The starting design was a nanobody of 124 residues, directed at a protein from Pseudomonadota that contains an NADPH-dependent FMN reductase-like domain. Nothing here was measured: every structure and every effect is a prediction.

Target sequence: MNITIILGSVRQPSLTRTLAHCLADCLLMRDASLNWVDLREQPLPIVDPDYHSHVEDNPSAAVRQFIKKIAAADGVILASPLYQGSYSGVLKNALDHLTYDAFLRKPIGLISHGSTVQKCAQPCEHLLPVVRTLYGYPLQCQVTSAKQDFASDDEGRTWKIISEEVRERCERLADEMCEFLNQKREIIG

Starting nanobody, numbered sequentially along the chain: QVQLQESGGGLVQAGGSLRLSCAASGRTDSIKSMGWFRQAPGKEREFVAAILLVDGYTYDADSVKGRFAISRDNAKNTVYLQMNSLKPEDTAVYYCAALNEMIINFSERDADYWGQGTQVTVSS

The two are predicted to dock like this:
């Protein structure tokens, strides 16, 4: 099963990335093939609405490749930090390139990071209507994280998850993703 | 065009260690993932370990987990495979692979480039 992970973080180091790595470990243990879209390293141009009806004609190879990765994915993970009270602008811009049905029949996992427990869920909450507009199936389990869920090395350069609750939610989200895809395969077959 | 050159293979006794290197040259800015496969005599080529070059995220096959560690030096366009606690069943030709895509659990047919291989022999 092919799962595309979209990282909407532009900071280095990124706790959103560290969270995505934890989820990736859980998916890999379940024999998923992971394809990454790192929006810091693979930026997309600002959306051009003239191509919404003809996405294959977009002059940007990066946009065409991104659309192909979404089309080929069995499931998608959207990972975002909390920027200005919501999910990141680079993530919204990436999603703006997609057609209205780009997530049709696809399970969508939502994960986020914010500095405080009170606000860290906002990116996932704000992404729900976007996922539904793209005809996606947002998975019930979401993984949200705050700074206290992580510890750094001596110099703040590498970060690790120390929260057992966050690790367990990553496992639960991975289970929901895989269970959805197995059930979808049986219904179609 | 990308060229991959493995080195560091050899003969080692069981329980020993080796460190393999794979240096990439050519248009290396297109490479997003690198990894190692191995092929024992009479067997098919199998995945060993992989790394995303962007952030160093790694994945190891179950058969080597805890004993082998893949790492990178982006400044030298080189990845390494540290092999510890070697067993006779680790005897194989080890091949470096590289991809133009950010895929971590990739198959032999996903690889865009291959090295020539380096022999590792583990004696009992």
């Amino acid at each position: 099963m092919n799962i595309t992970i979209i990282l909407g973080s532009v900071r280095q180091p990124s706790l959103t990335r560290t969270l995505a790595h934890c989820l990736a470990d859980c998916l890999l243990m379940r024999d998923a093939s992971l394809n990454w879209v790192d929006l810091r390293e693979q930026p997309l141009p600002i959306v051009d609405p003239d191509y919404h009806s003809h996405v294959e004609d977009n002059p940007s190879a990066a946009v065409r490749q991104f659309i192909k990765k979404i089309a080929a994915a069995d499931g998608v993970i959207l990972a975002s930090p909390l920027y200005q009270g919501s999910y990141s602008g680079v993530l919204k811009n990436a999603l703006d390139h997609l057609t209205y049905d780009a997530f049709l029949r696809k399970p969508i996992g939502l994960i986020s990071h914010g500095s405080t427990v009170q606000k860290c869920a906002q990116p996932c909450e704000h992404l729900l209507p976007v996922v539904r507009t793209l005809y996606g199936y947002p998975l019930q389990c979401q993984v949200t994280s705050a700074k206290q869920d992580f510890a750094s090395d001596d110099e703040g350069r590498t970060w690790k998850i120390i929260s057992e609750e966050v690790r367990e939610r990553c496992e639960r989200l991975a289970d929901e993703m895989c269970e959805f895809l197995n059930q979808k395969r049986e219904i179609i077959g | 065009q990308v060229q991959l050159q493995e080195s560091g293979g050899g003969l080692v006794q069981a329980g020993g260690s080796l460190r393999l290197s794979c240096a990439a040259s050519g248009r290396t800015d297109s490479i997003k993932s690198m990894g190692w496969f191995r092929q024992a005599p009479g067997k098919e080529r199998e995945f060993v370990a992989a790394i995303l070059l962007v952030d160093g995220y790694t994945y190891d096959a179950d058969s080597v987990k805890g004993r082998f560690a893949i790492s990178r030096d982006n400044a030298k366009n080189t990845v390494y495979l540290q092999m510890n606690s070697l067993k006779p069943e680790d005897t194989a030709v080890y091949y470096c692979a590289a991809l133009n895509e950010m895929i971590i659990n990739f198959s032999e047919r996903d690889a865009d480039y291959w090295g020539q291989g380096t022999q590792v022999t583990v004696s009992s």

The nanobody sat across a helix and a neighbouring strand of the target. In CDR2, D55 formed a salt bridge with the target's R17 and a hydrogen bond with H21. The binder's Y57 lay against H21, A24, D25, L28 and W36, while L52, V54 and Y59 touched the target's W36, E41 and L28, respectively. CDR3 residues 102 to 105 followed the strand, and E101 paired with the target's K69. Each variant was built on the incumbent, the best design up to that point, and compared with it.

The first variant, Y57W, was predicted to be very harmful. Besides packing along the target helix, the tyrosine had hydrogen-bonded to D25, including its backbone. Tryptophan is bulkier and has no hydroxyl, so it probably could not reproduce that fit. The variant had no reliable modelled pose.

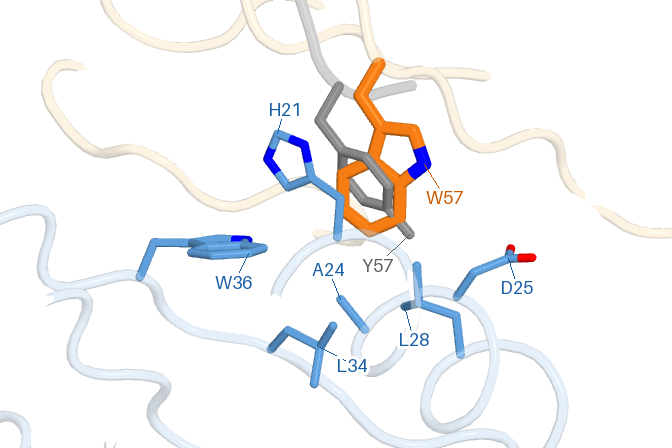
Y57W beside H21, A24, D25, L28 and W36, with the old side chain in gray, the new one in orange and target residues in blue. Dashes in these pictures mark polar contacts in a single prediction; a bond that most other predictions lack is treated as absent in the text.

Y57N was also predicted to be strongly harmful, and its placement on the target was uncertain. Asparagine can form hydrogen bonds, but it is short and offers little packing surface. Taken with the tryptophan result, this suggested that the site needed tyrosine's particular combination of ring, reach and hydroxyl.

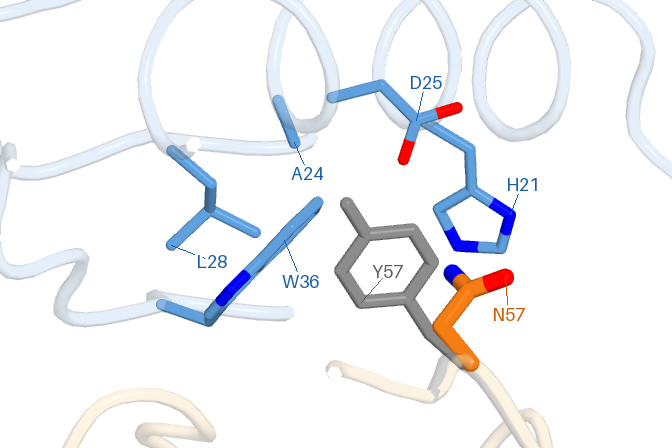
Y57N laid onto the incumbent's pose, near the target's H21, A24, D25, L28 and W36.

For I103T+N105D, the prediction was again severely harmful. In CDR3, I103 had rested on the target's N35, while N105 had packed against L28 and hydrogen-bonded with A32 and S33. Threonine offers less nonpolar surface, and aspartate trades a hydrogen-bond donor for a negative charge. With both changed and no clear pose, neither could be singled out.

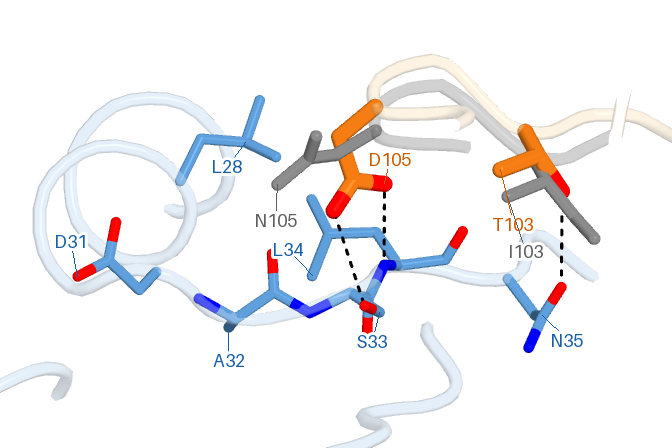
I103T+N105D alongside the target's L28 and residues D31 to N35.

L52K came out as very harmful in the prediction. The CDR2 leucine had leaned on the target's W36, a natural partner for a nonpolar side chain. Lysine may have placed a charge where water could not easily reach it, although there was no dependable pose in which to check.

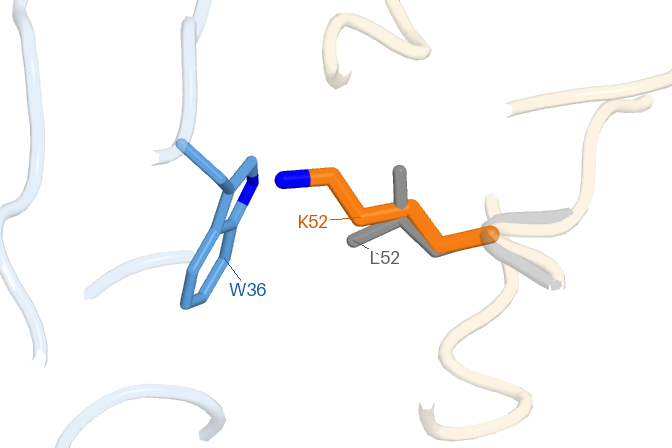
L52K laid onto the incumbent's pose, next to the target's W36.

E101R was predicted to do great harm. This CDR3 glutamate had formed a salt bridge with the target's K69, and arginine reversed its charge. The variant could not be placed with confidence, plausibly because an attraction had become a repulsion.

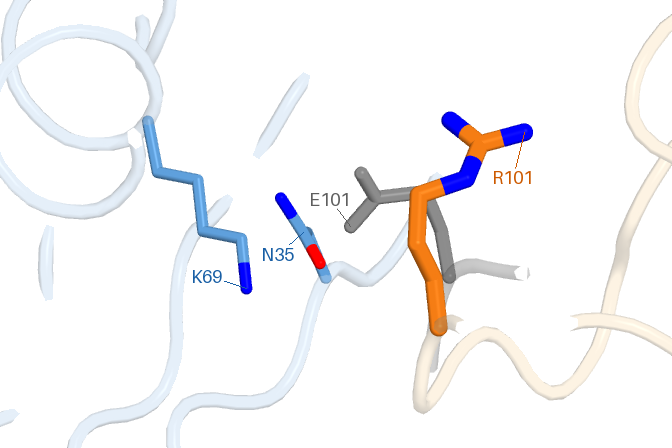
E101R with the target's N35 and K69.

The CDR1 substitution K32Y was predicted to be highly harmful. The binder's lysine had made no steady contact with the target, yet the tyrosine variant lacked a convincing pose. The contacts did not explain this, though an indirect effect on the binding loops was possible.

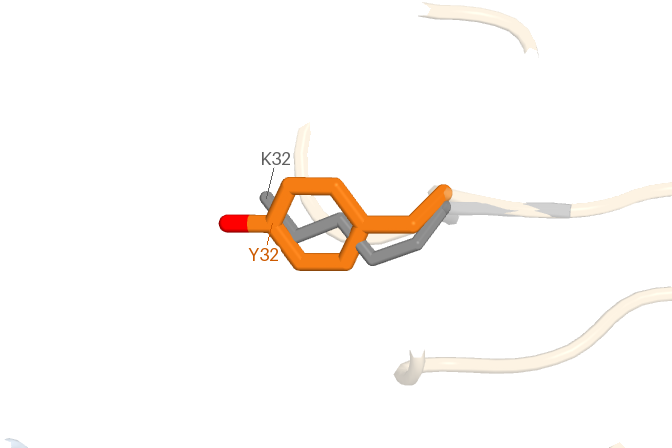
K32Y on the nanobody, with no target residue close enough to be drawn.

M102A+N105G was predicted to be helpful, and it became the incumbent. Alanine gave up methionine's packing on the target's W36, D38 and Q42 but kept the backbone-to-backbone hydrogen bond with W36. Glycine only grazed L28, A32 and S33, where asparagine had made firmer contacts. Elsewhere, the binder's Y59 gained a hydrogen bond to the L28 backbone, while Y57 lost its packing on W36 and I104 its packing on L34.

Smaller side chains may have let CDR3 settle more comfortably along the strand. The contacts alone did not account for the gain, however, and neither substitution was tried by itself.

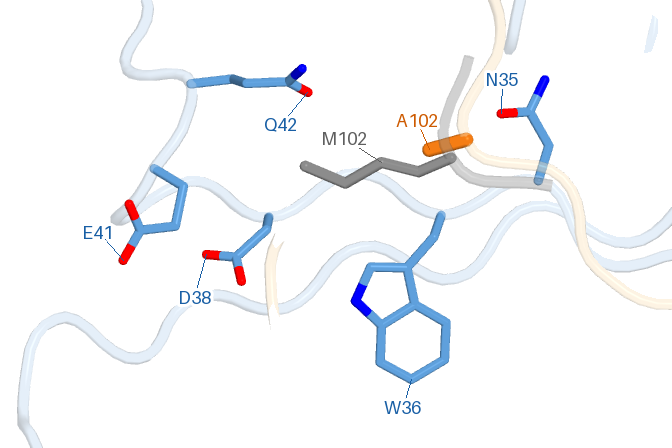
M102A among the target's N35, W36, D38, E41 and Q42.

The prediction for V54S was helpful too, so serine was carried forward. Both the old and new CDR2 side chains packed against the target's E41, and the binder's Y57 regained its contact with W36. A small polar residue may suit the neighbourhood of a carboxylate better than valine does, although no new hydrogen bond appeared.

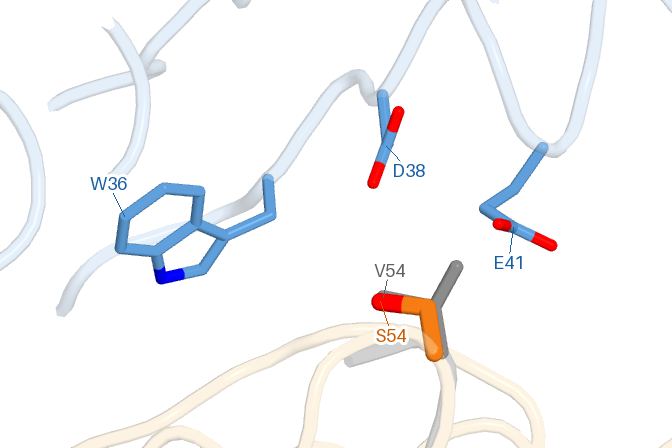
V54S near the target's W36, D38 and E41.

L52M+Y57H was predicted to be very harmful, and the incumbent stayed. Methionine kept the nonpolar character of the leucine facing the target's W36, but with more flexibility. Histidine kept a ring at 57, but lacked the reach and hydroxyl that tyrosine had offered D25. No trustworthy pose emerged. Earlier results made position 57 the likelier cause, without clearing methionine.

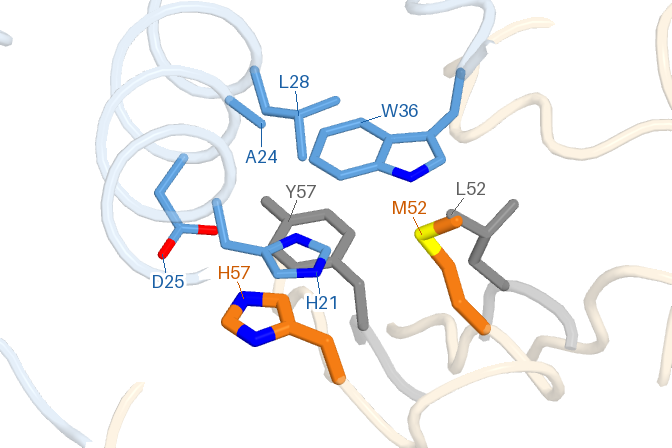
L52M+Y57H facing the target's H21, A24, D25, L28 and W36.

With Y57W+G105L, the predicted effect was severely harmful. The variant gave up the tyrosine's helix contacts and added bulk where glycine had just brushed the target's L28, A32 and S33. Its pose was unresolved. Because Y57W had already been damaging alone, this said little about leucine at 105.

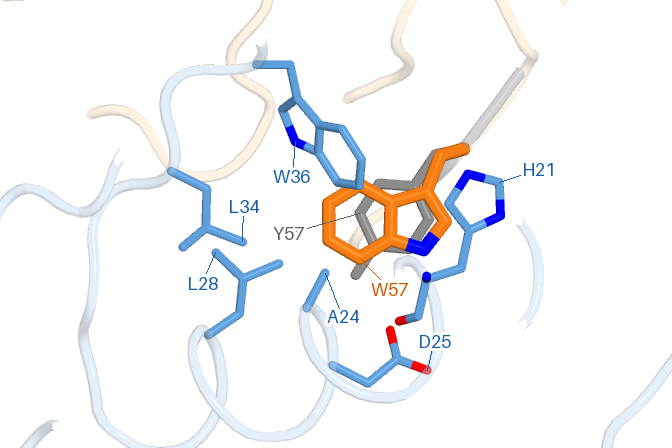
Y57W from this variant, laid onto the incumbent's pose near the target's H21, A24, D25, L28 and W36.

D55E+E101Q was predicted to be strongly harmful. The longer glutamate at 55 kept the salt bridge with the target's R17 and the hydrogen bond with H21. It stopped packing on R17, gained packing and a hydrogen bond with W36, and, like the aspartate, sat near the similarly charged D38. Neutral Q101 lost the K69 salt bridge and only skimmed N35, while the binder's Y57 no longer packed on D25. Losing the K69 pairing would fit the E101R result, but the longer acid at 55 could also have contributed.

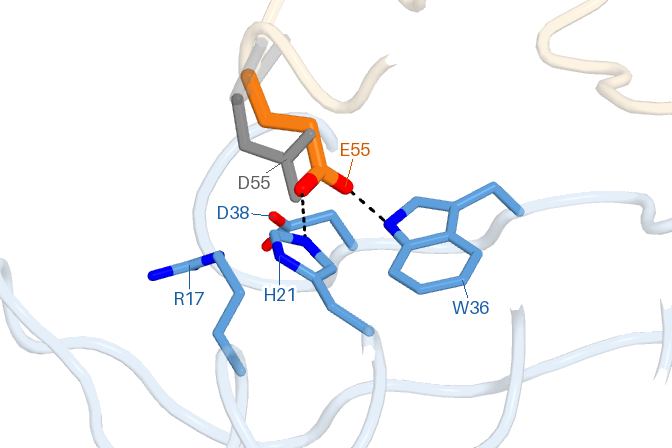
D55E amid the target's R17, H21, W36 and D38.

Y59W was predicted to be helpful and joined the incumbent. Like tyrosine, tryptophan packed on the target's L28, and its broader ring may have covered that leucine better. The contacts also shifted elsewhere: the binder's I104 gained packing on L34 and W36, while Y57 lost it on W36 and I103 on N35. Some of the benefit may therefore have come from a change in how CDR3 was seated.

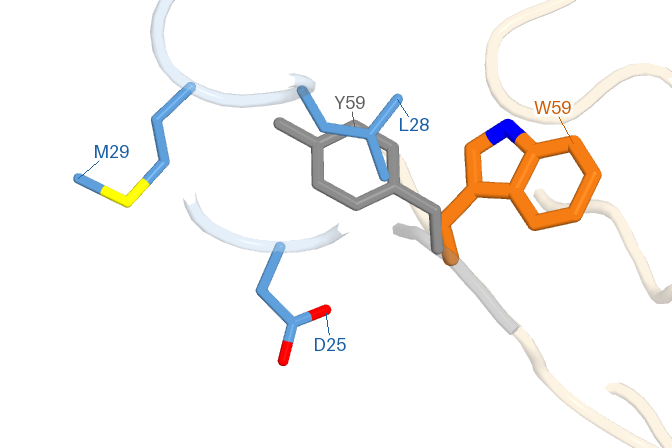
Y59W beside the target's D25, L28 and M29.

On its own, G105E was predicted to be very harmful. Glycine had made only glancing contact with the target's L28 and S33, and the glutamate variant had no credible pose. The loop may have needed glycine's small size or flexibility here. An acid may also be unwelcome near the target's D31, which would be consistent with the earlier variant containing N105D.

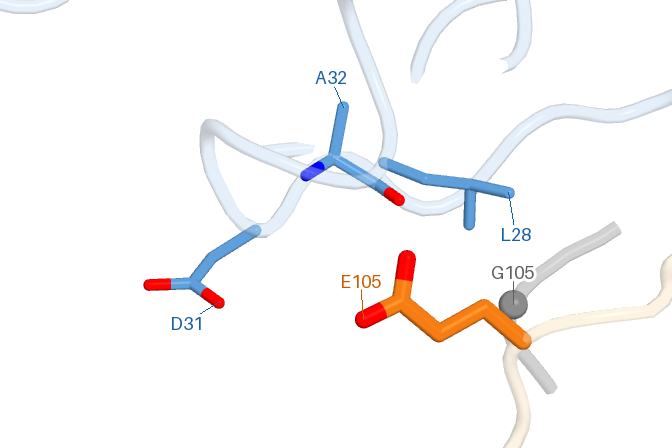
G105E laid onto the incumbent's pose, by the target's L28, D31 and A32.

Y57H+I104L was predicted to be highly harmful. In the incumbent, Y57 packed on the target's H21, D25 and L28 and hydrogen-bonded to D25. I104 nestled among L28, L34 and W36, its backbone bonded to that of L34. Leucine is similarly nonpolar but branches differently, which can matter in a close fit. The pose became uncertain, though the loss of tyrosine might have been enough to explain that.

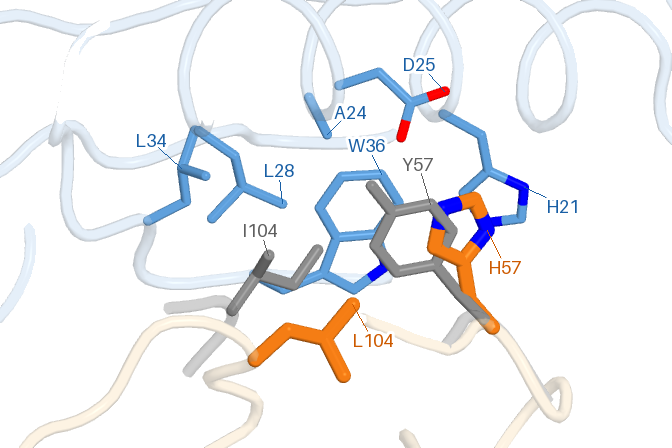
Y57H+I104L against the target's H21, A24, D25, L28, L34 and W36.

D55M+I103H was predicted to cause severe harm. Methionine removed the carboxylate that had engaged the target's R17 and H21, while histidine replaced an isoleucine only lightly touching S33, L34 and N35. No reliable pose was found. The lost salt bridge was the more obvious explanation, but the two effects could not be separated.

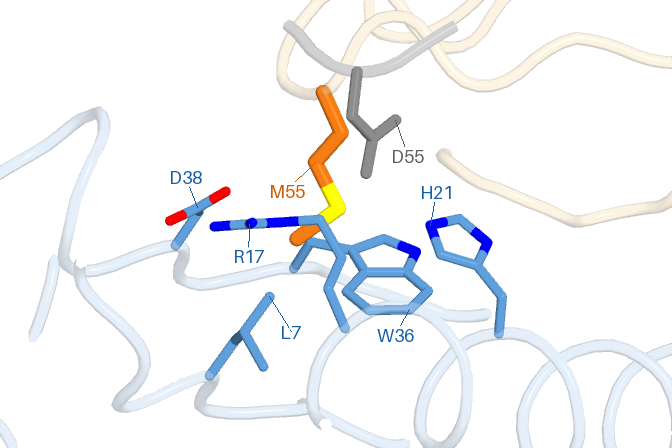
D55M near the target's L7, R17, H21, W36 and D38.

The best design overall was V54S+Y59W+M102A+N105G. It was predicted to be far better than the start, and its interface was modelled with confidence.

Final nanobody sequence: QVQLQESGGGLVQAGGSLRLSCAASGRTDSIKSMGWFRQAPGKEREFVAAILLSDGYTWDADSVKGRFAISRDNAKNTVYLQMNSLKPEDTAVYYCAALNEAIIGFSERDADYWGQGTQVTVSS

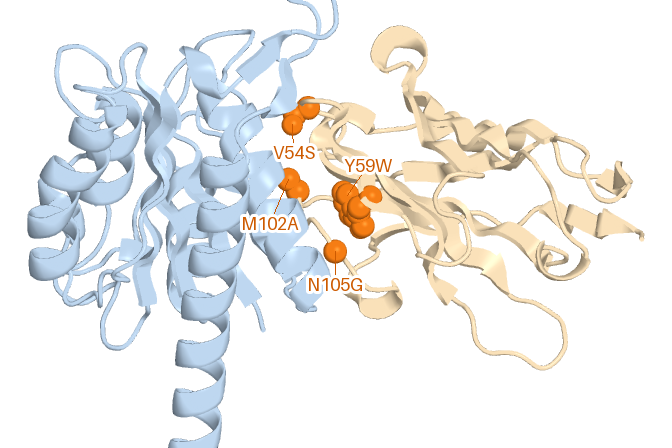
The whole final complex, with the target in pale blue, the nanobody in pale orange and the side chains that differ from the start as orange spheres.

For this target, the predictions favor a binder that covers the nonpolar patch formed by L28, L34 and W36. On the nanobody, that means leucine at 52, tryptophan at 59 and isoleucine at 104, with the backbones of 102 and 104 hydrogen-bonded to the target strand. Tyrosine at 57 lies along the helix and bonds to the target's D25, and every variant that replaced it fared much worse. Acids at 55 and 101 meet the target's R17 and K69.

Around that core, the predictions favor small side chains: serine at 54, and alanine at 102 together with glycine at 105. They argue against lysine at 52, a positive charge at 101 and glutamate at 105. They also favor keeping the binder's K32, even though it made no steady contact with the target.